Reading an antibody interface with a Mesorhizobium DUF995 protein

The target is a DUF995 domain-containing protein from Mesorhizobium. Its binding site runs from a group of strands and loops to a helix with exposed tyrosines, and the binder is an antibody Fv made of VH and VL chains. Every structure and outcome here is a computed prediction, with no experiment behind it.

Target sequence: MAVFLLASTAPSHAESYSNLQGKGYETGKLSRGASGSLGWFVSNGEKKYFCRMRVGVAYVGNTGMVAFTSSGRQIPADRKVYENYTGGPDPSIPQLSDLKAGKPNARDVGSCGPAK

Starting design: VH: EVQLVESGGGLVQPGGSLRLSCAASGFSFTFSTINWVRQAPGKGLEWVGEIFVIGKTSTTHYAESVKGRFTISRDDSKNSLYLQMNSLKTEDTAVYYCARQRLKGLGPPPGDTNEDPWGQGTTVTVSS VL: DIVMTQTPLSLSVTPGQPASISCKSSQSLVSSDGKNSLNWVLQKPGQSPQRLIYEGSNRDSGVPDRFSGSGSGTDFTLKISRVEAEDVGVYYCMQTYEYLTFGQGTKLEIK

In silico complex, binder last:
């Protein structure tokens, strides 16, 4: 299913989320960075990055779904209607609880930039 | 062809009510955001409100200037949205547009397009 | 509320010359999918608004390549490399990050 395009490339001085995880950085809970963007602070205790979320929809438990607006507001979505239109369940769609808990998949994470 | 057509504008006295329609053709409102935007004579564009439609669920939000007076509703059988305007004021005099915004994070469902059309507008005049 | 500041408010241009319109937002417009939530729309005399540029820099179908959008985050620019008579109208930047907010408009006229 090609419903969802990856949003962006990392900036030239930025770190990828996968690289930060490989260096032992830990992901905090879902929050907003200095710019107001939704995402995660990712830190190793010395350095800190903010990594933007790159997610259009998330599952809520076994039966629910939300869509994210541009600003990251959660809009309830009819999961059955979505799945009928897109051709069925999509295992690449994250659980909202995982996003909130700081457990996104690498595909759910966009650019990471230095944070204070 | 993806189109939006507004109707229902007219002359109404202050304190009156009017219902505008926004009819879609060439697409369903499913997985879309529709906005009402208005333009007073000689002025710029002003957002009025939005409806997010995602299957059977919908969520609305309104500009502070119209909150409590204006209500957006849907009629799936007519592939249409309505803007119910109550307690109208002379400041509400404007051309009213509906405009689609697709939820960009979802991608288009089969048979839909990535267009964000504006309607042609319908004129509301609130005058004694 | 997100404030969109558009400059200049009026532009008088000789045909064939370039034009540039600036749009600044009071906060970042980078959306949850990583794209800029900023469109440029043109309202020609007597017509409804029509989208020219979406996501900061993408031209809509049928928009001539003399129109280009650039910028990211809070600062955006619309350029017309060579203004033609059909380009007259009012140009609005429109943020789509949270609700819709419009710049005040830039009226483009031919000198």
């Amino acid at each position: 299913m090609a419903v969802f395009l990856l949003a962006s490339t990392a900036p030239s001085h930025a770190e990828s989320y996968s690289n930060l995880q490989g260096k032992g950085y830990e992901t905090g809970k879902l929050s907003r960075g200095a710019s107001g963007s939704l995402g995660w602070f990712v830190s190793n205790g010395e350095k800190k990055y903010f990594c933007r979320m790159r997610v259009g929809v998330a599952y809520v438990g076994n039966t629910g779904m939300v869509a994210f607006t541009s600003s990251g507001r959660q809009i309830p979505a009819d999961r059955k209607v979505y799945e009928n239109y897109t051709g069925g369940p999509d295992p690449s769609i994250p659980q909202l609880s995982d996003l909130k808990a700081g457990k996104p998949n690498a595909r759910d994470v966009g650019s990471c930039g230095p944070a204070k | 062809e993806v189109q939006l057509v507004e109707s229902g504008g007219g002359l109404v006295q202050p304190g009156g009510s009017l219902r505008l329609s926004c009819a879609a053709s060439g697409f369903s409102f499913t997985f879309s955001t529709i906005n009402w935007v208005r333009q007073a004579p000689g002025k710029g564009l002003e957002w009025v409100g939005e409806i997010f439609v995602i299957g059977k669920t919908s969520t609305t939000h309104y500009a502070e200037s119209v909150k409590g007076r204006f209500t957006i509703s849907r009629d799936d059988s007519k592939n249409s949205l309505y803007l119910q305007m109550n307690s109208l004021k002379t400041e509400d005099t404007a051309v009213y547009y509906c405009a689609r915004q697709r939820l960009k994070g979802l991608g288009p469902p089969p048979g839909d397009t990535n267009e964000d059309p504006w309607g042609q507008g319908t004129t509301v005049t609130v005058s004694s | 509320d997100i404030v969109m500041t558009q400059t200049p408010l009026s532009l008088s241009v000789t045909p064939g010359q370039p034009a540039s319109i600036s749009c600044k937002s009071s906060q970042s417009l980078v959306s949850s999918d990583g794209k800029n939530s900023l469109n440029w729309v043109l309202q020609k005399p007597g017509q409804s608004p029509q989208r020219l540029i979406y996501e900061g820099s993408n031209r809509d179908s049928g928009v001539p390549d003399r129109f280009s959008g650039s910028g990211s985050g809070t600062d955006f620019t619309l350029k017309i490399s060579r203004v033609e008579a059909e380009d007259v109208g009012v140009y609005y930047c429109m943020q789509t990050y949270e609700y819709l907010t419009f710049g005040q408009g830039t009226k483009l006229e031919i000198k």

Numbering is sequential along each chain, not by an antibody scheme. At the start, VL gathers around target Ser70, Ser71 and Arg73, while VH covers target Ile75 and the helix residues Val81, Tyr82 and Tyr85.

The first design changes VH isoleucine 54 to serine in CDR-H2, where the isoleucine rests against target Ile75 and Ala77. The edit is predicted to improve binding and is carried forward. Ser54 stays against Ala77 and hydrogen bonds to the backbone of target Asp78. A small polar group probably suits this exposed backbone, enough to outweigh losses elsewhere, including the salt bridge from VH Glu50 to target Arg73.

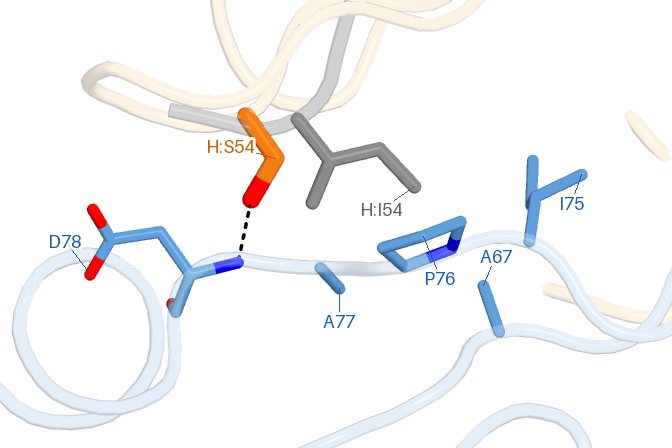
VH isoleucine 54 to serine beside target Ile75, Ala77 and Asp78, with the old side chain gray, the new one orange and target residues blue. Dashes in these pictures mark polar contacts in a single prediction; the text goes by what most predictions agree on, which may be fewer bonds.

In CDR-L3, the next edit is VL glutamate 98 to aspartate, shortening a side chain that forms a salt bridge with target Arg73. Predicted affinity is about level with the best design so far, so glutamate stays. Aspartate keeps the bridge and hydrogen bonds to target Ser71, suggesting that either acid can serve.

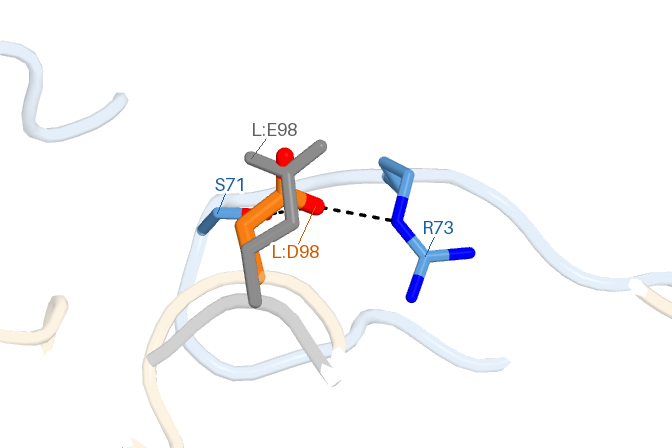
VL glutamate 98 to aspartate, with target Ser71 and Arg73.

Changing VH glycine 55 to tyrosine puts a ring where CDR-H2 only grazes target Asp78 and Val81. The modelled interaction gets weaker, and the edit is dropped. Tyrosine makes fuller contact with both residues, so contacts alone do not explain the loss. The loop may need glycine's backbone freedom.

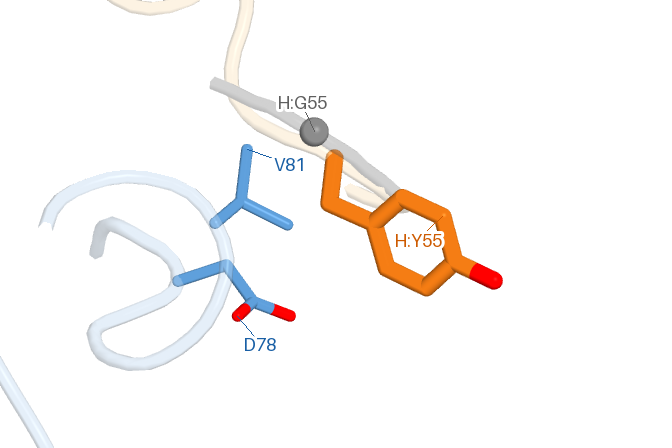
VH glycine 55 to tyrosine, with target Asp78 and Val81.

Another design pairs VH glycine 55 to tryptophan with VH lysine 104 to leucine in CDR-H3. The glycine skims target Asp78 and Val81, and the lysine brushes target Ser70. Together the edits are expected to reduce affinity, and neither is kept. Both new side chains settle more fully against those same neighbours. A cost for replacing glycine would fit the tyrosine result, though the leucine may also contribute.

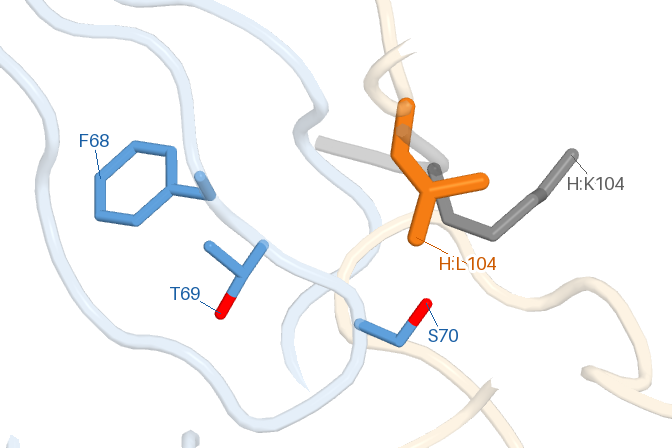
VH lysine 104 to leucine near target Phe68, Thr69 and Ser70, with the old binder overlaid on the new pose.

VL lysine 35 to phenylalanine alters a CDR-L1 residue with no lasting target contact. Predicted binding hardly moves, and lysine remains. The ring reaches target Met1, but a chain end is often mobile and may offer little to hold.

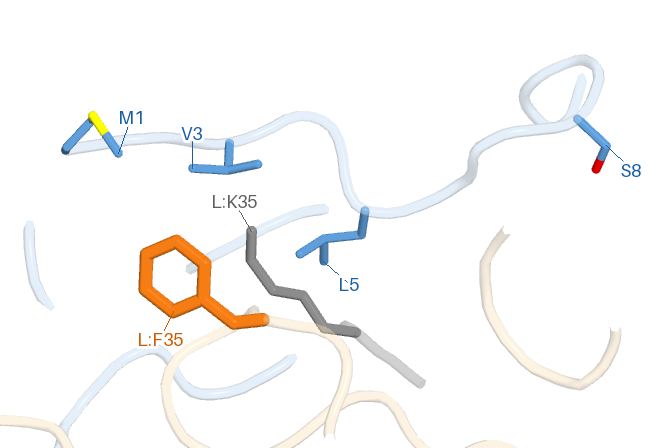
VL lysine 35 to phenylalanine, with target Met1, Val3, Leu5 and Ser8.

In CDR-H3, VH glycine 107 to proline also replaces a residue without a steady partner. This is predicted to strengthen binding, and it joins Ser54 in the best design so far. Proline lies against target Tyr82, Tyr85 and Thr86, while VH Phe31 regains contact with Tyr85. Proline rings fit well against aromatic faces, and this one may also steady the loop.

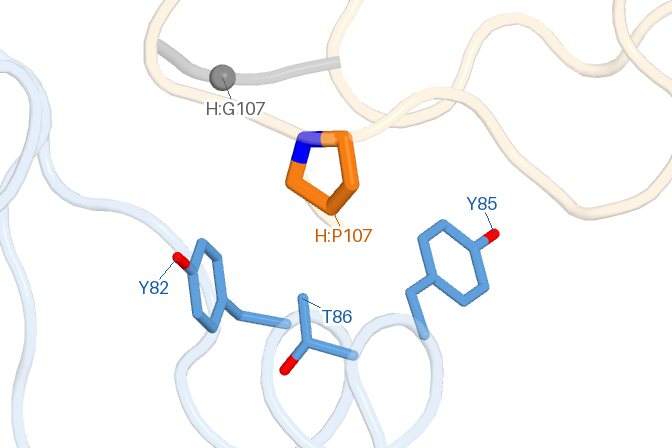
VH glycine 107 to proline near target Tyr82, Tyr85 and Thr86, with the old binder overlaid on the new pose.

Next comes VL tyrosine 99 to arginine, at a CDR-L3 position that leans on target Arg73. Predicted affinity is far lower, so tyrosine is retained. The new arginine brings its positive charge close to that of Arg73. Repulsion probably compounds the loss of a favorable aromatic contact.

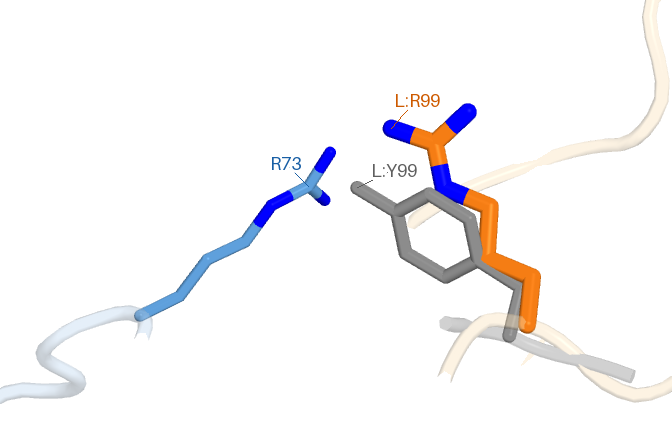
VL tyrosine 99 to arginine, with target Arg73.

The following design combines VH glycine 105 to threonine in CDR-H3 with VL serine 32 to glutamine in CDR-L1. The glycine lightly touches target Gly56, Val57 and Tyr82, and the serine hydrogen bonds to the backbone of target Thr69 and Ser70. The pair is expected to enhance affinity, and both edits are carried forward.

Thr105 rests on target Gly56, although VH Leu106 loses contact with target Val57. Gln32 keeps the backbone bond to Ser70 and trades the Thr69 bond for bonds to the backbone of target Leu38 and Met53. Glutamine's longer reach plausibly helps, but the gain cannot be assigned to either edit alone.

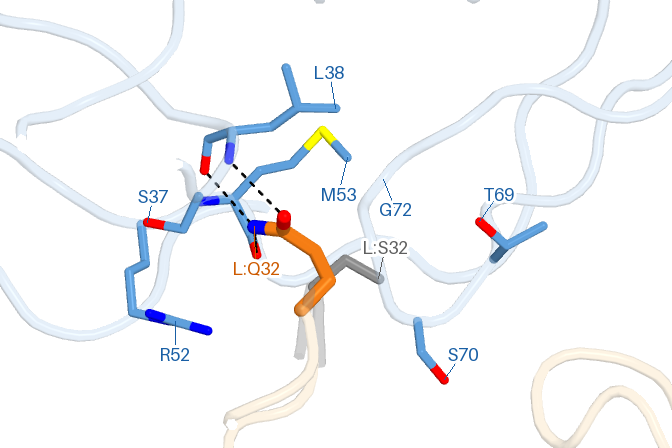
VL serine 32 to glutamine, with target Leu38, Met53, Thr69 and Ser70.

VH threonine 59 to isoleucine changes a CDR-H2 residue in glancing contact with target Ile75 and Pro76. The modelled interaction is about as strong as before, and threonine stays. Isoleucine sits against Pro76, but this extra nonpolar contact seems too peripheral to matter.

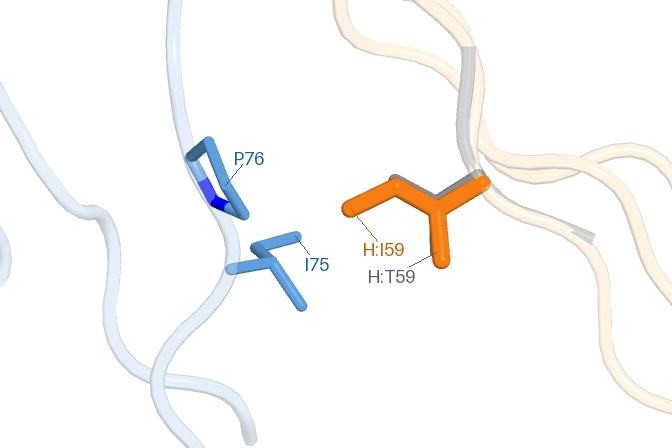
VH threonine 59 to isoleucine, with target Ile75 and Pro76.

In CDR-L3, VL threonine 96 to arginine replaces a residue that now scarcely reaches target Ser70. Predicted affinity is essentially unchanged, and the edit is left out. Arginine engages Ser70 no more closely. Unlike at VL position 99, it makes no close approach to target Arg73, which may be why its charge is tolerated.

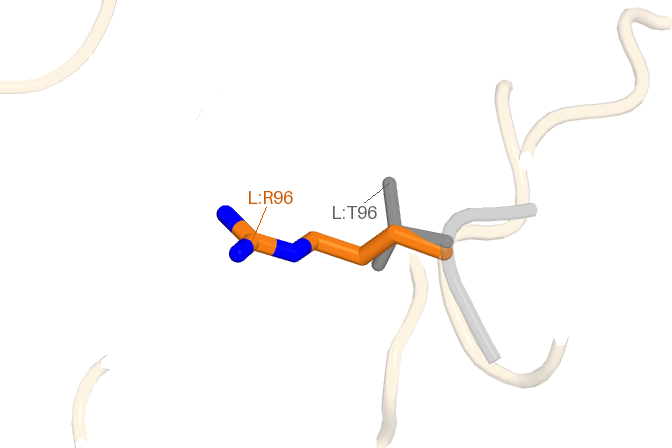
VL threonine 96 to arginine, with no target residue near enough to draw.

VH proline 109 to threonine removes a CDR-H3 ring that lies against target Tyr85. Binding is predicted to stay much the same, so proline remains. Threonine also contacts Tyr85, suggesting that this spot does not require a ring.

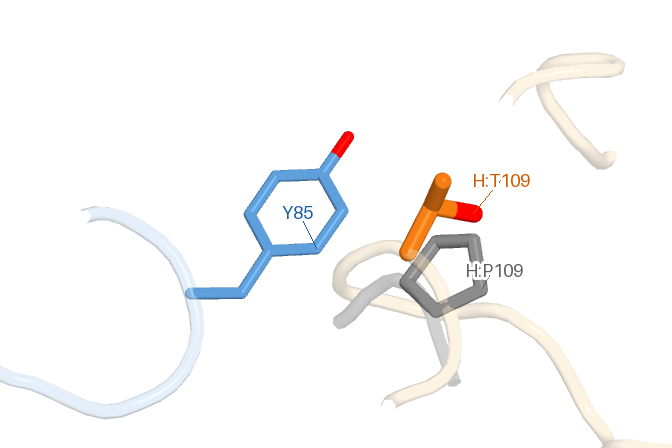
VH proline 109 to threonine, with target Tyr85.

Both CDR3 loops change in the next design, through VH leucine 106 to valine and VL tyrosine 97 to serine. The leucine touches target Ala67 and Tyr82, while the tyrosine covers target Ser70 and Ser71 and shares a backbone hydrogen bond with Ser71. The combination is predicted to impair binding and is set aside. Valine keeps Tyr82 but loses Ala67, serine retains only faint contact, and VH Pro107 slips off target Tyr85. The smaller side chains probably leave the surface less well filled, though their separate costs are unknown.

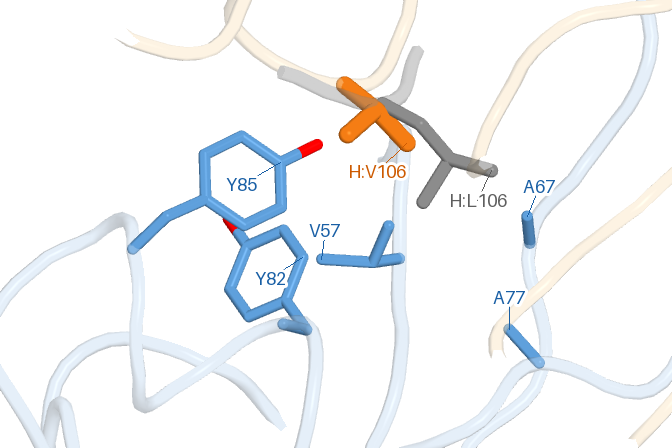
VH leucine 106 to valine, with target Val57, Ala67, Tyr82 and Tyr85.

VH phenylalanine 31 to valine shrinks a CDR-H1 residue spanning target Val81, Tyr82 and Tyr85. Predicted affinity holds roughly steady, and phenylalanine is kept. Valine reaches only Tyr85, but VH Ser54 now touches target Ala77 and the backbone of VH Lys56 hydrogen bonds to target Asp78. Those gains may offset the loss.

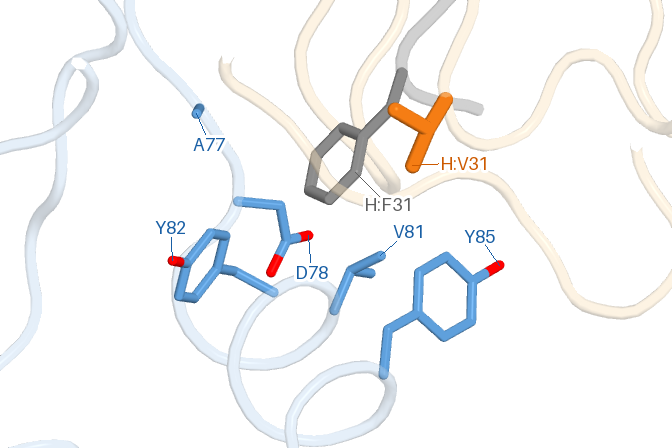
VH phenylalanine 31 to valine, with target Val81, Tyr82 and Tyr85.

Another design joins VH phenylalanine 31 to tyrosine, at that same helix contact, with VL serine 31 to tryptophan in CDR-L1. The serine sits against target Ser70, and its backbone hydrogen bonds to target Arg52. The modelled interaction gets much weaker, and both edits are dropped.

VH Tyr31 keeps the helix contacts and adds hydrogen bonds to the backbone of target Asp78 and Tyr82. VL Trp31 still touches Ser70 but loses the Arg52 bond, and neighbouring VL Gln32 loses its hold on target Leu38 and Met53. This suggests that tryptophan's bulk disturbs CDR-L1, although neither edit is tried alone.

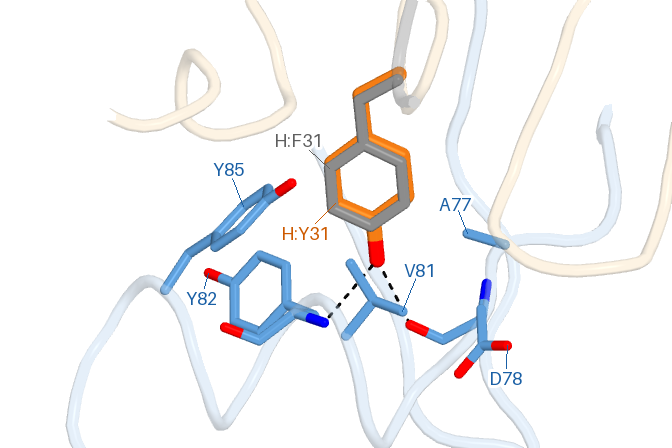
VH phenylalanine 31 to tyrosine, with target Asp78, Val81, Tyr82 and Tyr85.

VL glutamine 32 to phenylalanine replaces the amide that bonds to the backbone of target Leu38 and Met53. The edit is predicted to weaken binding, so glutamine stays. The backbone bond to target Ser70 survives, and phenylalanine contacts target Arg54, Val55, Gly56, Thr69 and Ser70. Its ring cannot make glutamine's hydrogen bonds, and the broader contact apparently does not compensate.

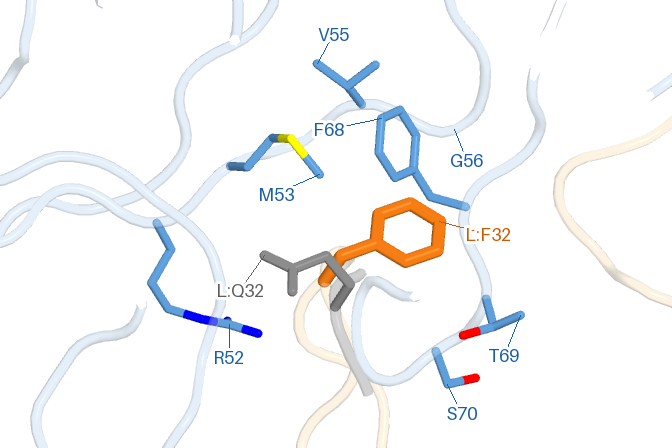
VL glutamine 32 to phenylalanine, with target Met53, Val55, Gly56, Thr69 and Ser70.

The best design overall carries VH isoleucine 54 to serine, VH glycine 105 to threonine, VH glycine 107 to proline and VL serine 32 to glutamine. Its predicted affinity is far higher than that of the start, and its interface is modelled with confidence.

Final design: VH: EVQLVESGGGLVQPGGSLRLSCAASGFSFTFSTINWVRQAPGKGLEWVGEIFVSGKTSTTHYAESVKGRFTISRDDSKNSLYLQMNSLKTEDTAVYYCARQRLKTLPPPPGDTNEDPWGQGTTVTVSS VL: DIVMTQTPLSLSVTPGQPASISCKSSQSLVSQDGKNSLNWVLQKPGQSPQRLIYEGSNRDSGVPDRFSGSGSGTDFTLKISRVEAEDVGVYYCMQTYEYLTFGQGTKLEIK

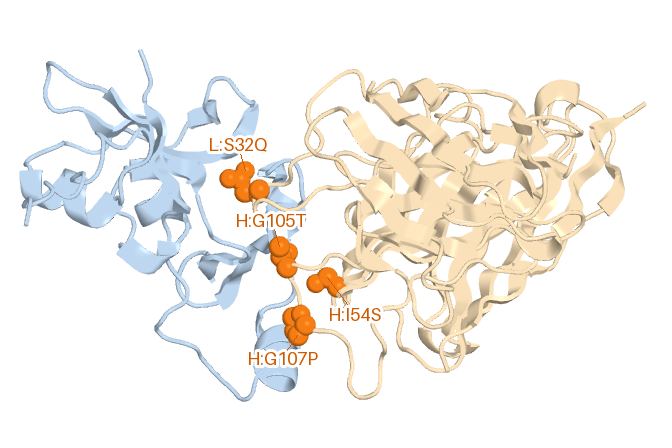
The whole final complex, with the target pale blue, the binder pale orange and side chains that differ from the start as orange spheres.

On the helix around target Tyr82 and Tyr85, the predictions favor nonpolar cover from VH Pro107, alongside Leu106, Pro110 and Phe31, with some latitude at VH positions 31 and 109. Exposed target backbone favors polar partners of suitable length: serine at VH 54 for Asp78, and glutamine at VL 32 for Leu38 and Met53, the latter introduced together with VH Thr105. Around target Ser70, Ser71 and Arg73, the favored arrangement is a small residue at VL 31 and tyrosines at VL 97 and 99 flanking an acid at VL 98.

The predictions argue against a positive charge beside target Arg73, large rings at VH 55 or VL 32 and probably VL 31, and trimming VH Leu106 and VL Tyr97 together. Extra contact at the margins, as at VH 59 or VL 35, does little for predicted affinity.